Reshaping an antibody against an acyl carrier protein

A serine near the start of a helix is the landmark of this site, flanked by an asparagine and a leucine, with a greasy helical face running on from it. The target is an acyl carrier protein from an uncultured Draconibacterium species, and the binder is an antibody Fv. All structures and binding outcomes here come from computation, and none has been measured.

Target: MTTTEQTQKIRDFLINHIGSDKFSDKEDLFKQGLVNSLFAMELVNFIETEFGFEISNEDLKLDNFRSVDALNTLVLKNKN

Starting binder: VH: QVQLVESGPGLVQPSQSLSITCTVSGFSLTSSYVHWVRQSPGKGLEWLGVILSSGGTYYNAAFISRLSITKDNSKSQVFFKMNSLQPNDTAVYYCDRTTFSYEDFEYWGQGTLVTVSA VL: DVLMTQSPLSLPVSLGDQASISCRSSQTLLDSDDDAFLEWYLQKPGQSPKLLIYKVSNRAYGVPDRFSGSGSGTDFTLKISRVEAEDLGVYYCFQIGLYSFTFGGGTKLEIK

Co-folded model of the target and the binder:
């Protein structure tokens, strides 16, 4: 799976839940009020299911889920 | 209008299982999260777990070995099951609806008292 | 697990007084940002809990402006500038983490 395909899967998930594509890959979804803190649990479930790995306790930090770019980095870290 | 109603057995014998149904109206379970919270005089409010809009579940670590939350979206029902009840599990059990948007209100059920006989 | 410790356990007041309730977490609620997912609830006698404050300092819809929340790191405070009879009950803080949710032990606001 290419990084472009990975990024688009993450964007599609977010667009489906937010109902808009009007956010950049760098935008902090929680600070901008696009989603609330409980959405982080939905993101954890999506990442683990879609990309097939269990997120470590060390990586279960909100900073890893704040943006498309952050989520991409988290997935790439666990690709192997 | 949003409403949640818990329906449970009232009285449970020690070591038996507890089943509570949360029946919801005024919103869809496919766009909401339903939490379970209990309240007892000795421990106050305790968060037990949540079922997400996707059907994913997360549980309080202290309860994960004996707790199961499921739902039926088409029936607008959330099912709470807890095994191996003891007298200190006596509490009022609530279901509580949230969403992933700050613009949506949180709504609680009225709660159902569950007593585990001593 | 994140533990939430409230003080005081009971807060007797006269109507019109200012009240201040403290909530302390066993660990910092955020990793690299000042935003904490910390909520305050009021439970009036015979009722289910109701949300007052979310994300440390934001009032929920319909909550009077005499309620204010503040804090960061491990120390959080709910203030009521002029206590009214409808404010009496038990106040709970609540933290929302990625893998745990924890209520404080509660603070009963009651008349002297």
């Amino acid at each position: 799976m290419t990084t472009t395909e990975q990024t688009q899967k993450i964007r599609d998930f977010l667009i489906n839940h937010i109902g808009s594509d009007k956010f950049s890959d760098k935008e902090d979804l929680f600070k901008q009020g696009l989603v609330n803190s409980l959405f982080a649990m939905e993101l954890v479930n999506f990442i683990e299911t879609e990309f097939g790995f269990e997120i470590s306790n060390e990586d279960l930090k909100l900073d890893n889920f704040r943006s498309v770019d952050a989520l991409n980095t988290l997935v790439l870290k666990n690709k192997n | 209008q949003v409403q949640l109603v818990e329906s449970g057995p009232g009285l449970v014998q020690p070591s038996q299982s507890l089943s509570i149904t949360c029946t919801v109206s005024g919103f869809s379970l496919t766009s909401s999260y339903v939490h379970w919270v209990r309240q007892s005089p000795g421990k106050g409010l305790e968060w037990l777990g949540v079922i997400l809009s996707s059907g994913g579940t997360y549980y309080n670590a202290a309860f994960i070995s004996r707790l199961s939350i499921t739902k039926d979206n088409s029936k607008s029902q959330v099912f709470f099951k807890m095994n191996s009840l003891q007298p200190n599990d006596t509490a009022v059990y609530y279901c509580d609806r949230t969403t992933f948007s700050y613009e949506d209100f949180e709504y609680w059920g009225q709660g159902t008292l569950v007593t585990v006989s001593a | 697990d994140v533990l939430m410790t409230q003080s005081p356990l009971s807060l007797p007041v006269s109507l019109g007084d200012q009240a201040s309730i403290s909530c302390r977490s066993s660990q910092t609620l955020l990793d690299s940002d000042d935003d904490a997912f910390l909520e305050w609830y009021l439970q009036k006698p015979g009722q289910s809990p109701k949300l007052l404050i979310y994300k440390v300092s934001n009032r929920a819809y319909g909550v009077p402006d005499r309620f204010s929340g503040s804090g960061s790191g491990t120390d959080f405070t709910l203030k009521i500038s002029r206590v009214e009879a409808e404010d009496l009950g038990v106040y709970y803080c609540f933290q929302i983490g990625l893998y745990s949710f924890t209520f404080g032990g509660g603070t009963k606001l009651e008349i002297k």

That serine is S37. Binder residues are marked HC (heavy chain) or LC (light chain) and numbered sequentially along each chain, while unmarked residues belong to the target. Each trial is compared with the parent sequence, meaning the best design so far.

1. Q: LC L30, in CDR-L1, only grazes L62. Does LC L30W improve predicted affinity? A: No, it holds about steady, and the parent sequence stays. The tryptophan rests against L62, but LC D31 loses touch with K61, so gain and loss may cancel.

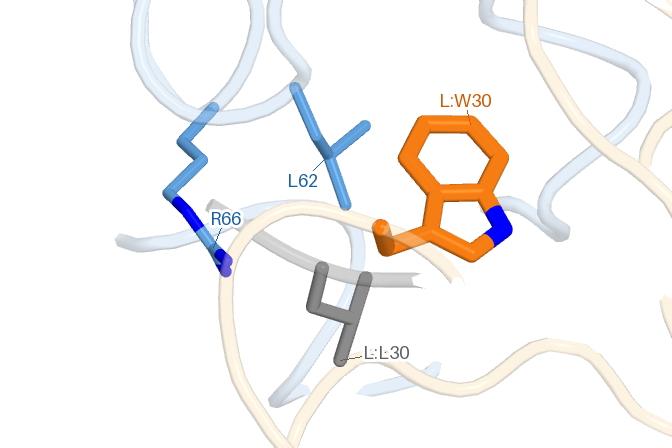
LC L30W near L62 and R66, with the old side chain gray, the new one orange and target residues blue. Here and below, any dashes link polar atoms that lie close in one sampled model; only those that persist from model to model count as bonds in the text.

2. Q: HC F100, in CDR-H3, lies against H17 and F39 and shares a backbone hydrogen bond with N36. LC D33 brushes K31 and R66, and LC D35 brushes K31. Should HC F100N with LC D33Y and LC D35L bind worse? A: No, it is predicted to bind better, and becomes the parent sequence. HC N100 keeps the N36 and F39 contacts and hydrogen-bonds to the H17 backbone. LC Y33 settles on D63 and R66, LC L35 covers F30 and K31, and LC D31 trades K61 for a salt bridge with R66. Putting two barely used positions to work probably helps, though the replacements cannot be credited separately.

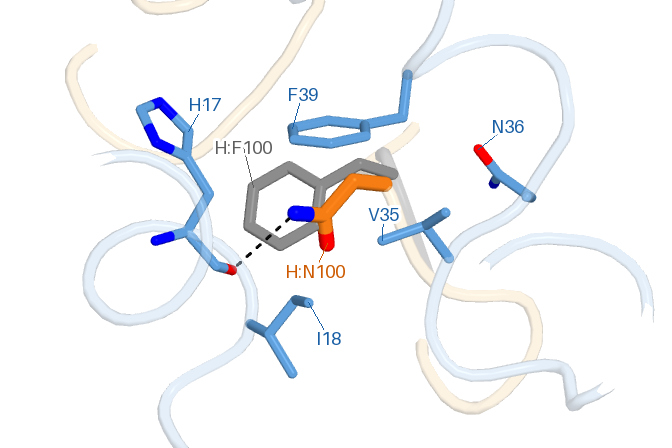
HC F100N beside H17, N36 and F39.

3. Q: HC V34 has no stable target contact, HC N100 bonds to H17 and N36, LC L35 covers F30 and K31, and LC I96 touches L38. Is combining HC V34I, HC N100F, LC L35D and LC I96T enhancing, neutral or detrimental? A: Detrimental in the prediction, so it is dropped. HC I34 stays out of contact, and LC T96 bonds to S37. LC D35 forms salt bridges with K31 and R66, but leaves F30 and sits near the like-charged D28. That, or the H17 bond that HC F100 cannot make, may explain the decline.

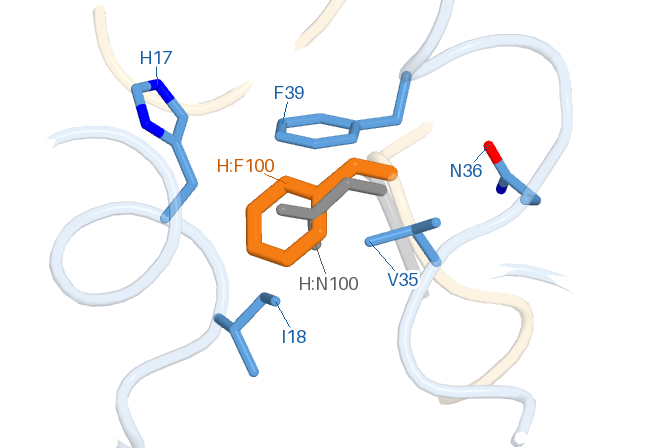
HC N100F beside H17, N36 and F39.

4. Q: LC I96, in CDR-L3, leans on L38. Does LC I96T alone raise predicted affinity? A: No, it is about level, and the parent sequence stands. The threonine hydroxyl bonds to S37, while the L38 contact goes and HC V50 loses M41. This looks like an even trade of packing for a polar bond.

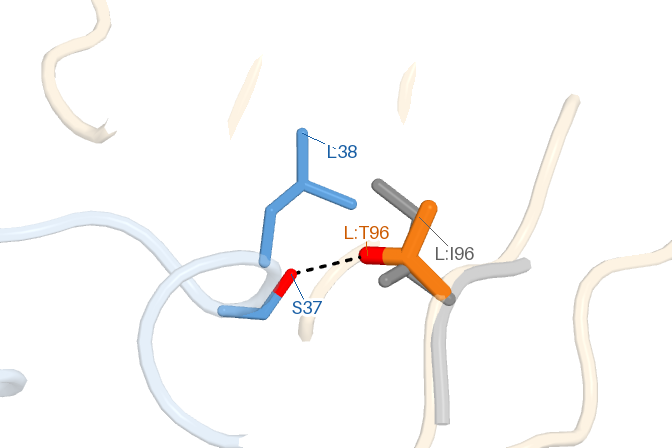
LC I96T beside S37 and L38.

5. Q: HC N100 engages H17, N36 and F39, LC Y33 lies on D63 and R66, and LC F37 nestles among F30, S37 and L62. Should HC N100P, LC Y33D and LC F37P weaken binding? A: Yes, binding is predicted to be worse, and none is kept. HC P100 lacks the H17 bond, LC D33 has no lasting contact, and LC P37 merely skims S37. Removing two aromatic rings probably leaves too little of CDR-L1 against the target.

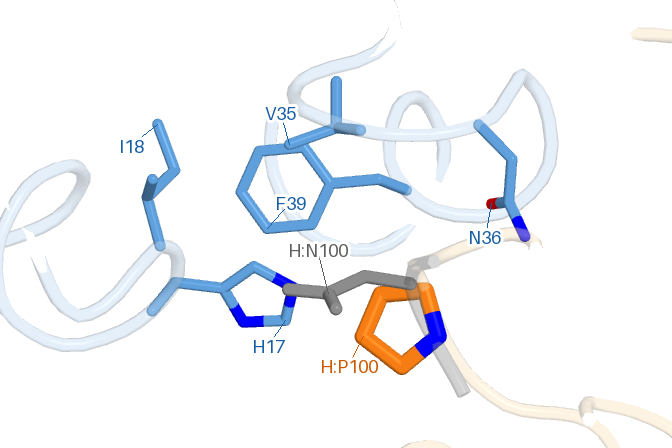
HC N100P beside H17, N36 and F39.

6. Q: HC Y33, in CDR-H1, packs against L38 and E42 and hydrogen-bonds to E42. HC T99 bonds to N36 through its backbone, and LC I96 touches L38. How do HC Y33F, HC T99G and LC I96T classify? A: As detrimental to predicted binding, so the parent sequence remains. HC F33 adds contact with F39 but has no hydroxyl for E42, and HC G99 keeps its bond but may loosen the loop. LC I96T, again bonding to S37, is neutral alone, so suspicion falls on the HC pair.

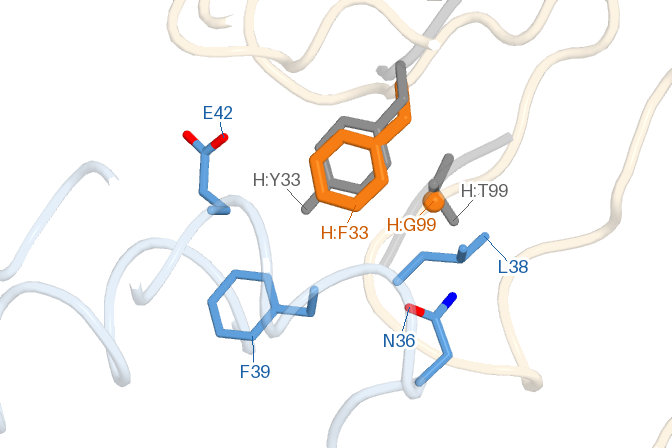
HC Y33F and HC T99G among N36, L38, F39 and E42.

7. Q: LC Y99, in CDR-L3, rests on L60. Does LC Y99F improve computed affinity? A: Yes, it improves, and this becomes the parent sequence. The ring now reaches M41 and V44 as well as L60. Burying an unpaired hydroxyl is costly, so removing it likely lets the ring settle into this hydrophobic patch.

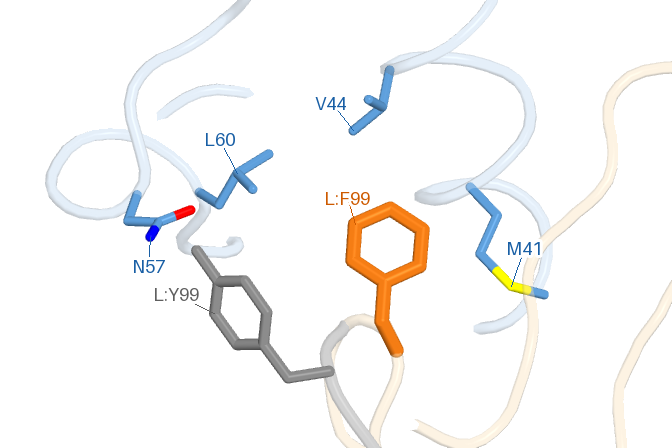
LC Y99F near M41, V44 and L60.

8. Q: HC N100 holds H17, N36 and F39, LC Y33 meets D63 and R66, and LC F99 spans M41, V44 and L60. Should HC N100F, LC Y33D and LC F99Y bind worse than the parent sequence? A: Yes, far worse by prediction, and they are discarded. HC F100 loses the H17 bond and F39, LC D33 disengages, and LC Y99 retreats to L60. The salt bridge from LC D31 to R66 also goes. Trial 7 implicates the restored hydroxyl, and the other losses probably add to it.

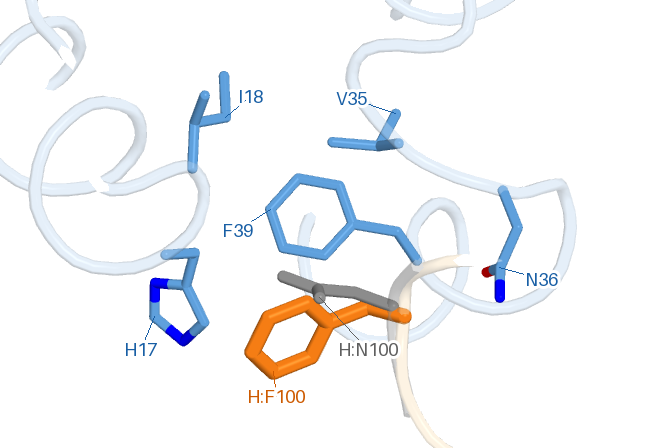
HC N100F near H17, N36 and F39.

9. Q: HC S54, in CDR-H2, hydrogen-bonds to E42 and N45, and HC Y102 leans on N36. LC I96 touches L38, and LC F101 touches L38 and M41. Is the set HC S54D, HC Y102D, LC I96T and LC F101L enhancing, neutral or detrimental? A: Strongly enhancing in the model, and all four enter the parent sequence. HC D102 hydrogen-bonds to N36, LC T96 bonds to S37 through side chain and backbone, and LC L101 keeps both hydrophobic partners. HC D54 bonds to N45 and, through its backbone, to E42, despite their like charges. Better polar pairing around N36 and S37 is a plausible reason, but no one replacement can claim the gain.

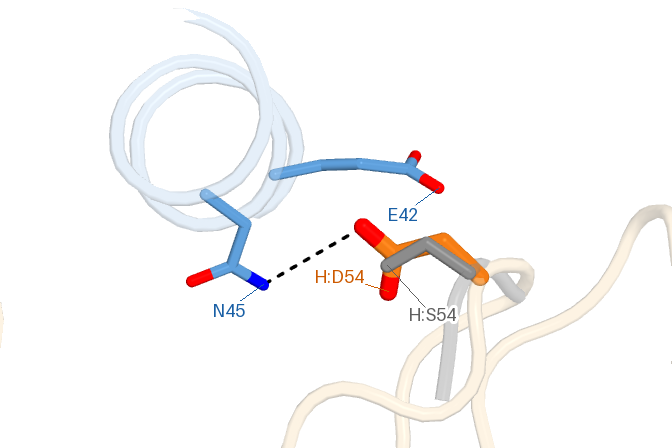
HC S54D beside E42 and N45.

10. Q: HC Y58 lies on M41 and hydrogen-bonds to its backbone. Does HC Y58F increase predicted affinity? A: No, it barely moves, and the tyrosine stays. The phenylalanine gives up the bond but touches both M41 and V44, which suggests that extra packing can stand in for this hydroxyl.

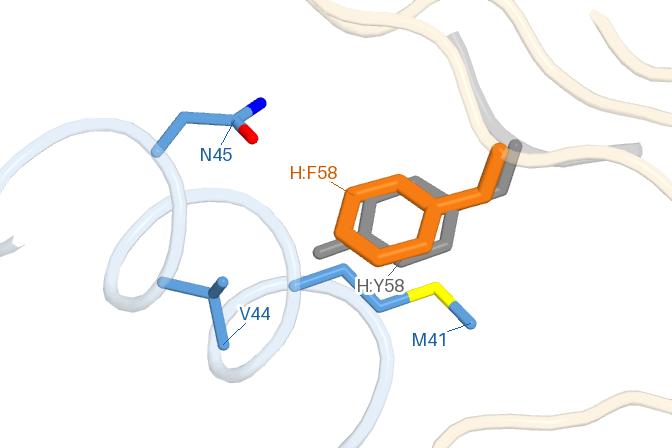
HC Y58F beside M41, V44 and N45.

11. Q: LC D31 forms a salt bridge with R66 while sitting near the like-charged D63. Should LC D31Y bind worse? A: No, it is expected to bind about the same, and is not adopted. The tyrosine bonds to D28 and lies across F30, L62 and D63. The salt bridge goes, as do the bonds from LC S32 to D63 and the contact of LC Y33 with R66, perhaps offsetting the new surface.

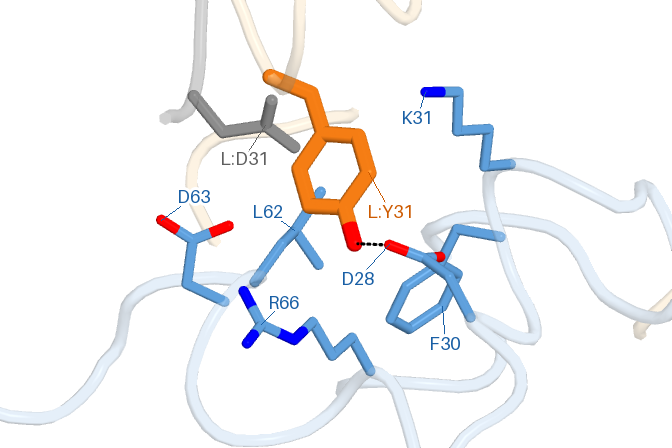
LC D31Y among D28, F30, L62, D63 and R66.

12. Q: LC T96 bonds to S37 through its hydroxyl and backbone. Is LC T96S enhancing, neutral or detrimental? A: Neutral as modelled, so threonine remains. Serine preserves the same bonds, and the missing methyl group seems to matter little.

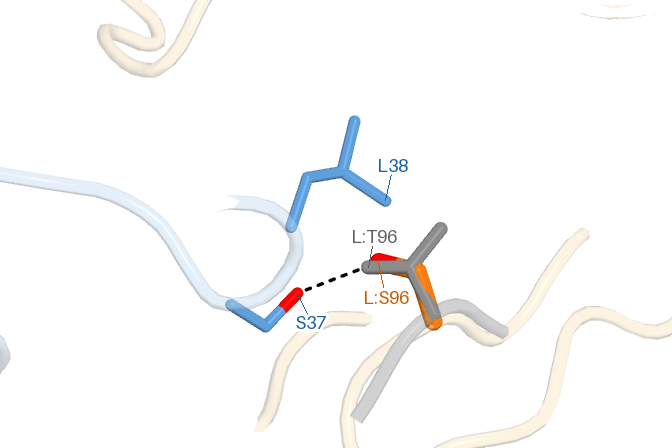
LC T96S beside S37 and L38.

13. Q: HC T98 grazes L38, and HC N100 engages H17, N36 and F39. LC F37 contacts F30, N36, S37 and L62, and LC T96 bonds to S37. Do HC T98S, HC N100F, LC F37Y and LC T96L improve predicted affinity? A: No, it drops steeply, and the parent sequence holds. HC S98 still only grazes L38. HC F100 forfeits the H17 bond, LC Y37 leaves F30, and LC L96 swaps its side-chain bond to S37 for contact with L38. HC D102 also releases N36, so the cause may be several losses around one short stretch of the target.

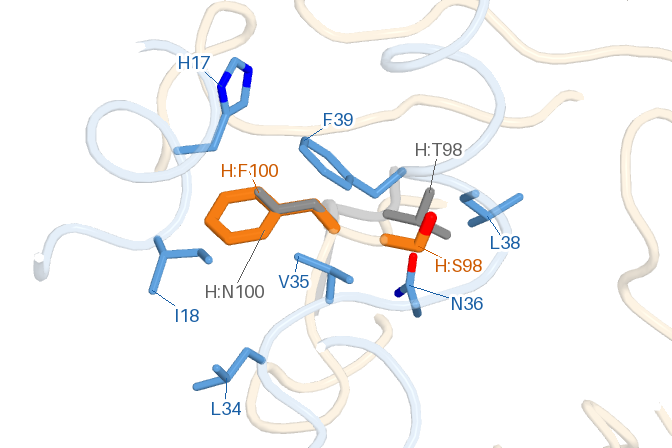
HC N100F and HC T98S near H17, N36, L38 and F39.

14. Q: HC L52 sits on M41 and E42, and the HC T99 backbone bonds to N36. LC Y33 lies on D63 and R66, with a backbone bond to K31. Should HC L52V, HC T99I and LC Y33M bind worse? A: Yes, the prediction is worse, and they are set aside. The shorter HC V52 no longer reaches M41, and LC M33 shifts from D63 toward K31. HC I99 keeps its bond, but HC D102 loses N36 and HC D54 loses N45. Any of these losses could contribute.

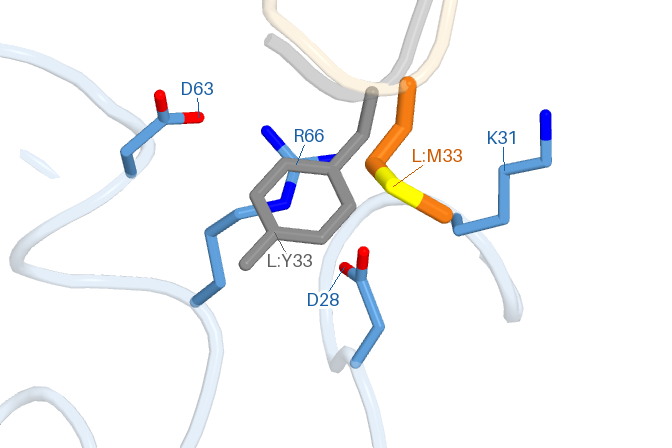
LC Y33M near K31, D63 and R66.

15. Q: In the current parent sequence, LC F99 is surrounded by A40, M41, V44, L60, K61, L62 and F65. How does LC F99V classify? A: As detrimental to computed affinity, so phenylalanine stays. Valine only just reaches L60. Taken with trial 7, this suggests that the pocket needs bulk as well as a nonpolar surface.

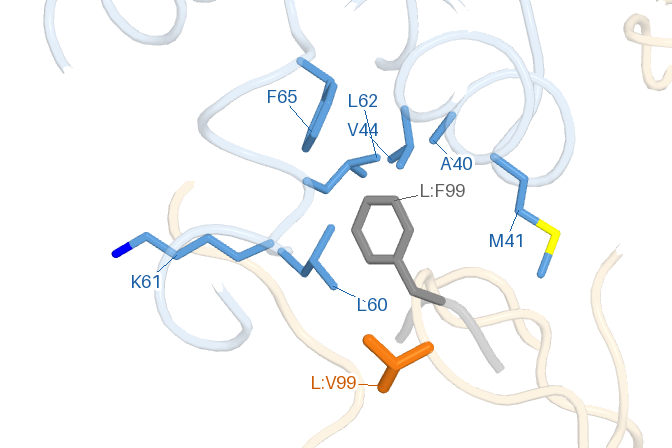
LC F99V near A40, M41, V44, L60 and F65.

16. Q: HC Y33 touches L38 and bonds to E42, HC N100 engages H17, N36 and F39, HC D102 bonds to N36, and LC G97 skims S37 and L62. Do HC Y33F, HC N100D, HC D102G and LC G97T improve predicted affinity? A: No, it falls sharply, and none is retained. HC F33 loses L38 and the E42 bond, while HC D100 and LC T97 have no steady contact. HC G102 makes a backbone bond to N36, but HC T99 loses its own. Unlike asparagine, aspartate cannot donate a side-chain hydrogen bond to a backbone carbonyl, which may help explain why CDR-H3 loosens.

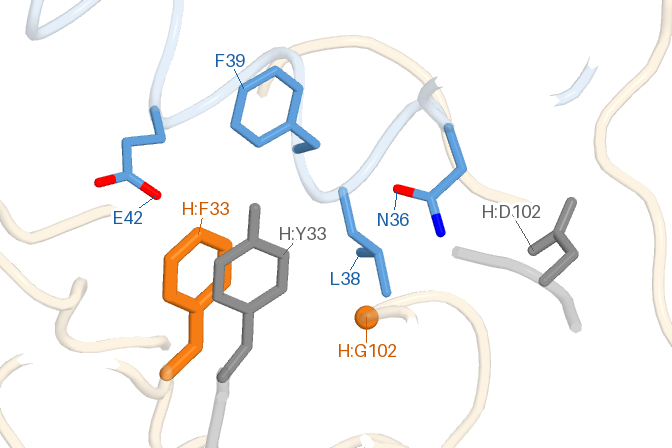
HC Y33F and HC D102G among N36, L38, F39 and E42.

The best design overall comes from trial 9 and is predicted to bind far better than the start, with a confidently modelled interface. It carries HC S54D, HC F100N, HC Y102D, LC D33Y, LC D35L, LC I96T, LC Y99F and LC F101L.

Final binder: VH: QVQLVESGPGLVQPSQSLSITCTVSGFSLTSSYVHWVRQSPGKGLEWLGVILSDGGTYYNAAFISRLSITKDNSKSQVFFKMNSLQPNDTAVYYCDRTTNSDEDFEYWGQGTLVTVSA VL: DVLMTQSPLSLPVSLGDQASISCRSSQTLLDSYDLAFLEWYLQKPGQSPKLLIYKVSNRAYGVPDRFSGSGSGTDFTLKISRVEAEDLGVYYCFQTGLFSLTFGGGTKLEIK

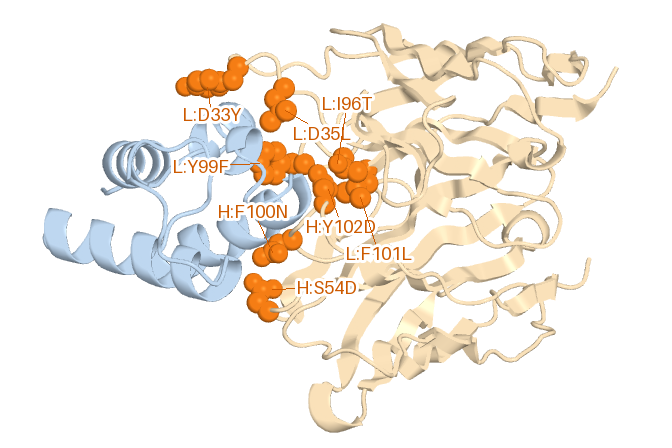
The final complex, with the target pale blue, the binder pale orange and side chains that differ from the start as orange spheres.

So what does this target want? Most clearly, the predictions favor a large, nonpolar ring at LC 99, in the pocket lined by M41, V44 and L60. Phenylalanine beats both tyrosine and valine in single replacements.

The other preferences rest on grouped replacements and are less certain. Around H17, N36 and S37, the predictions favor compact hydrogen-bonding side chains: HC N100, HC D102, and threonine or serine at LC 96. They favor HC Y33 for its bond to E42, leucines at HC 52 and LC 101 against M41, LC L35 and LC F37 over F30, and LC Y33 across D63 and R66. LC 30, LC 31 and HC 58 tolerate the alternatives tried.

The changes to avoid, on these predictions, are shrinking LC F99 or giving it a hydroxyl and, more tentatively, replacing HC N100, removing the HC Y33 hydroxyl or returning aspartates to LC 33 and LC 35.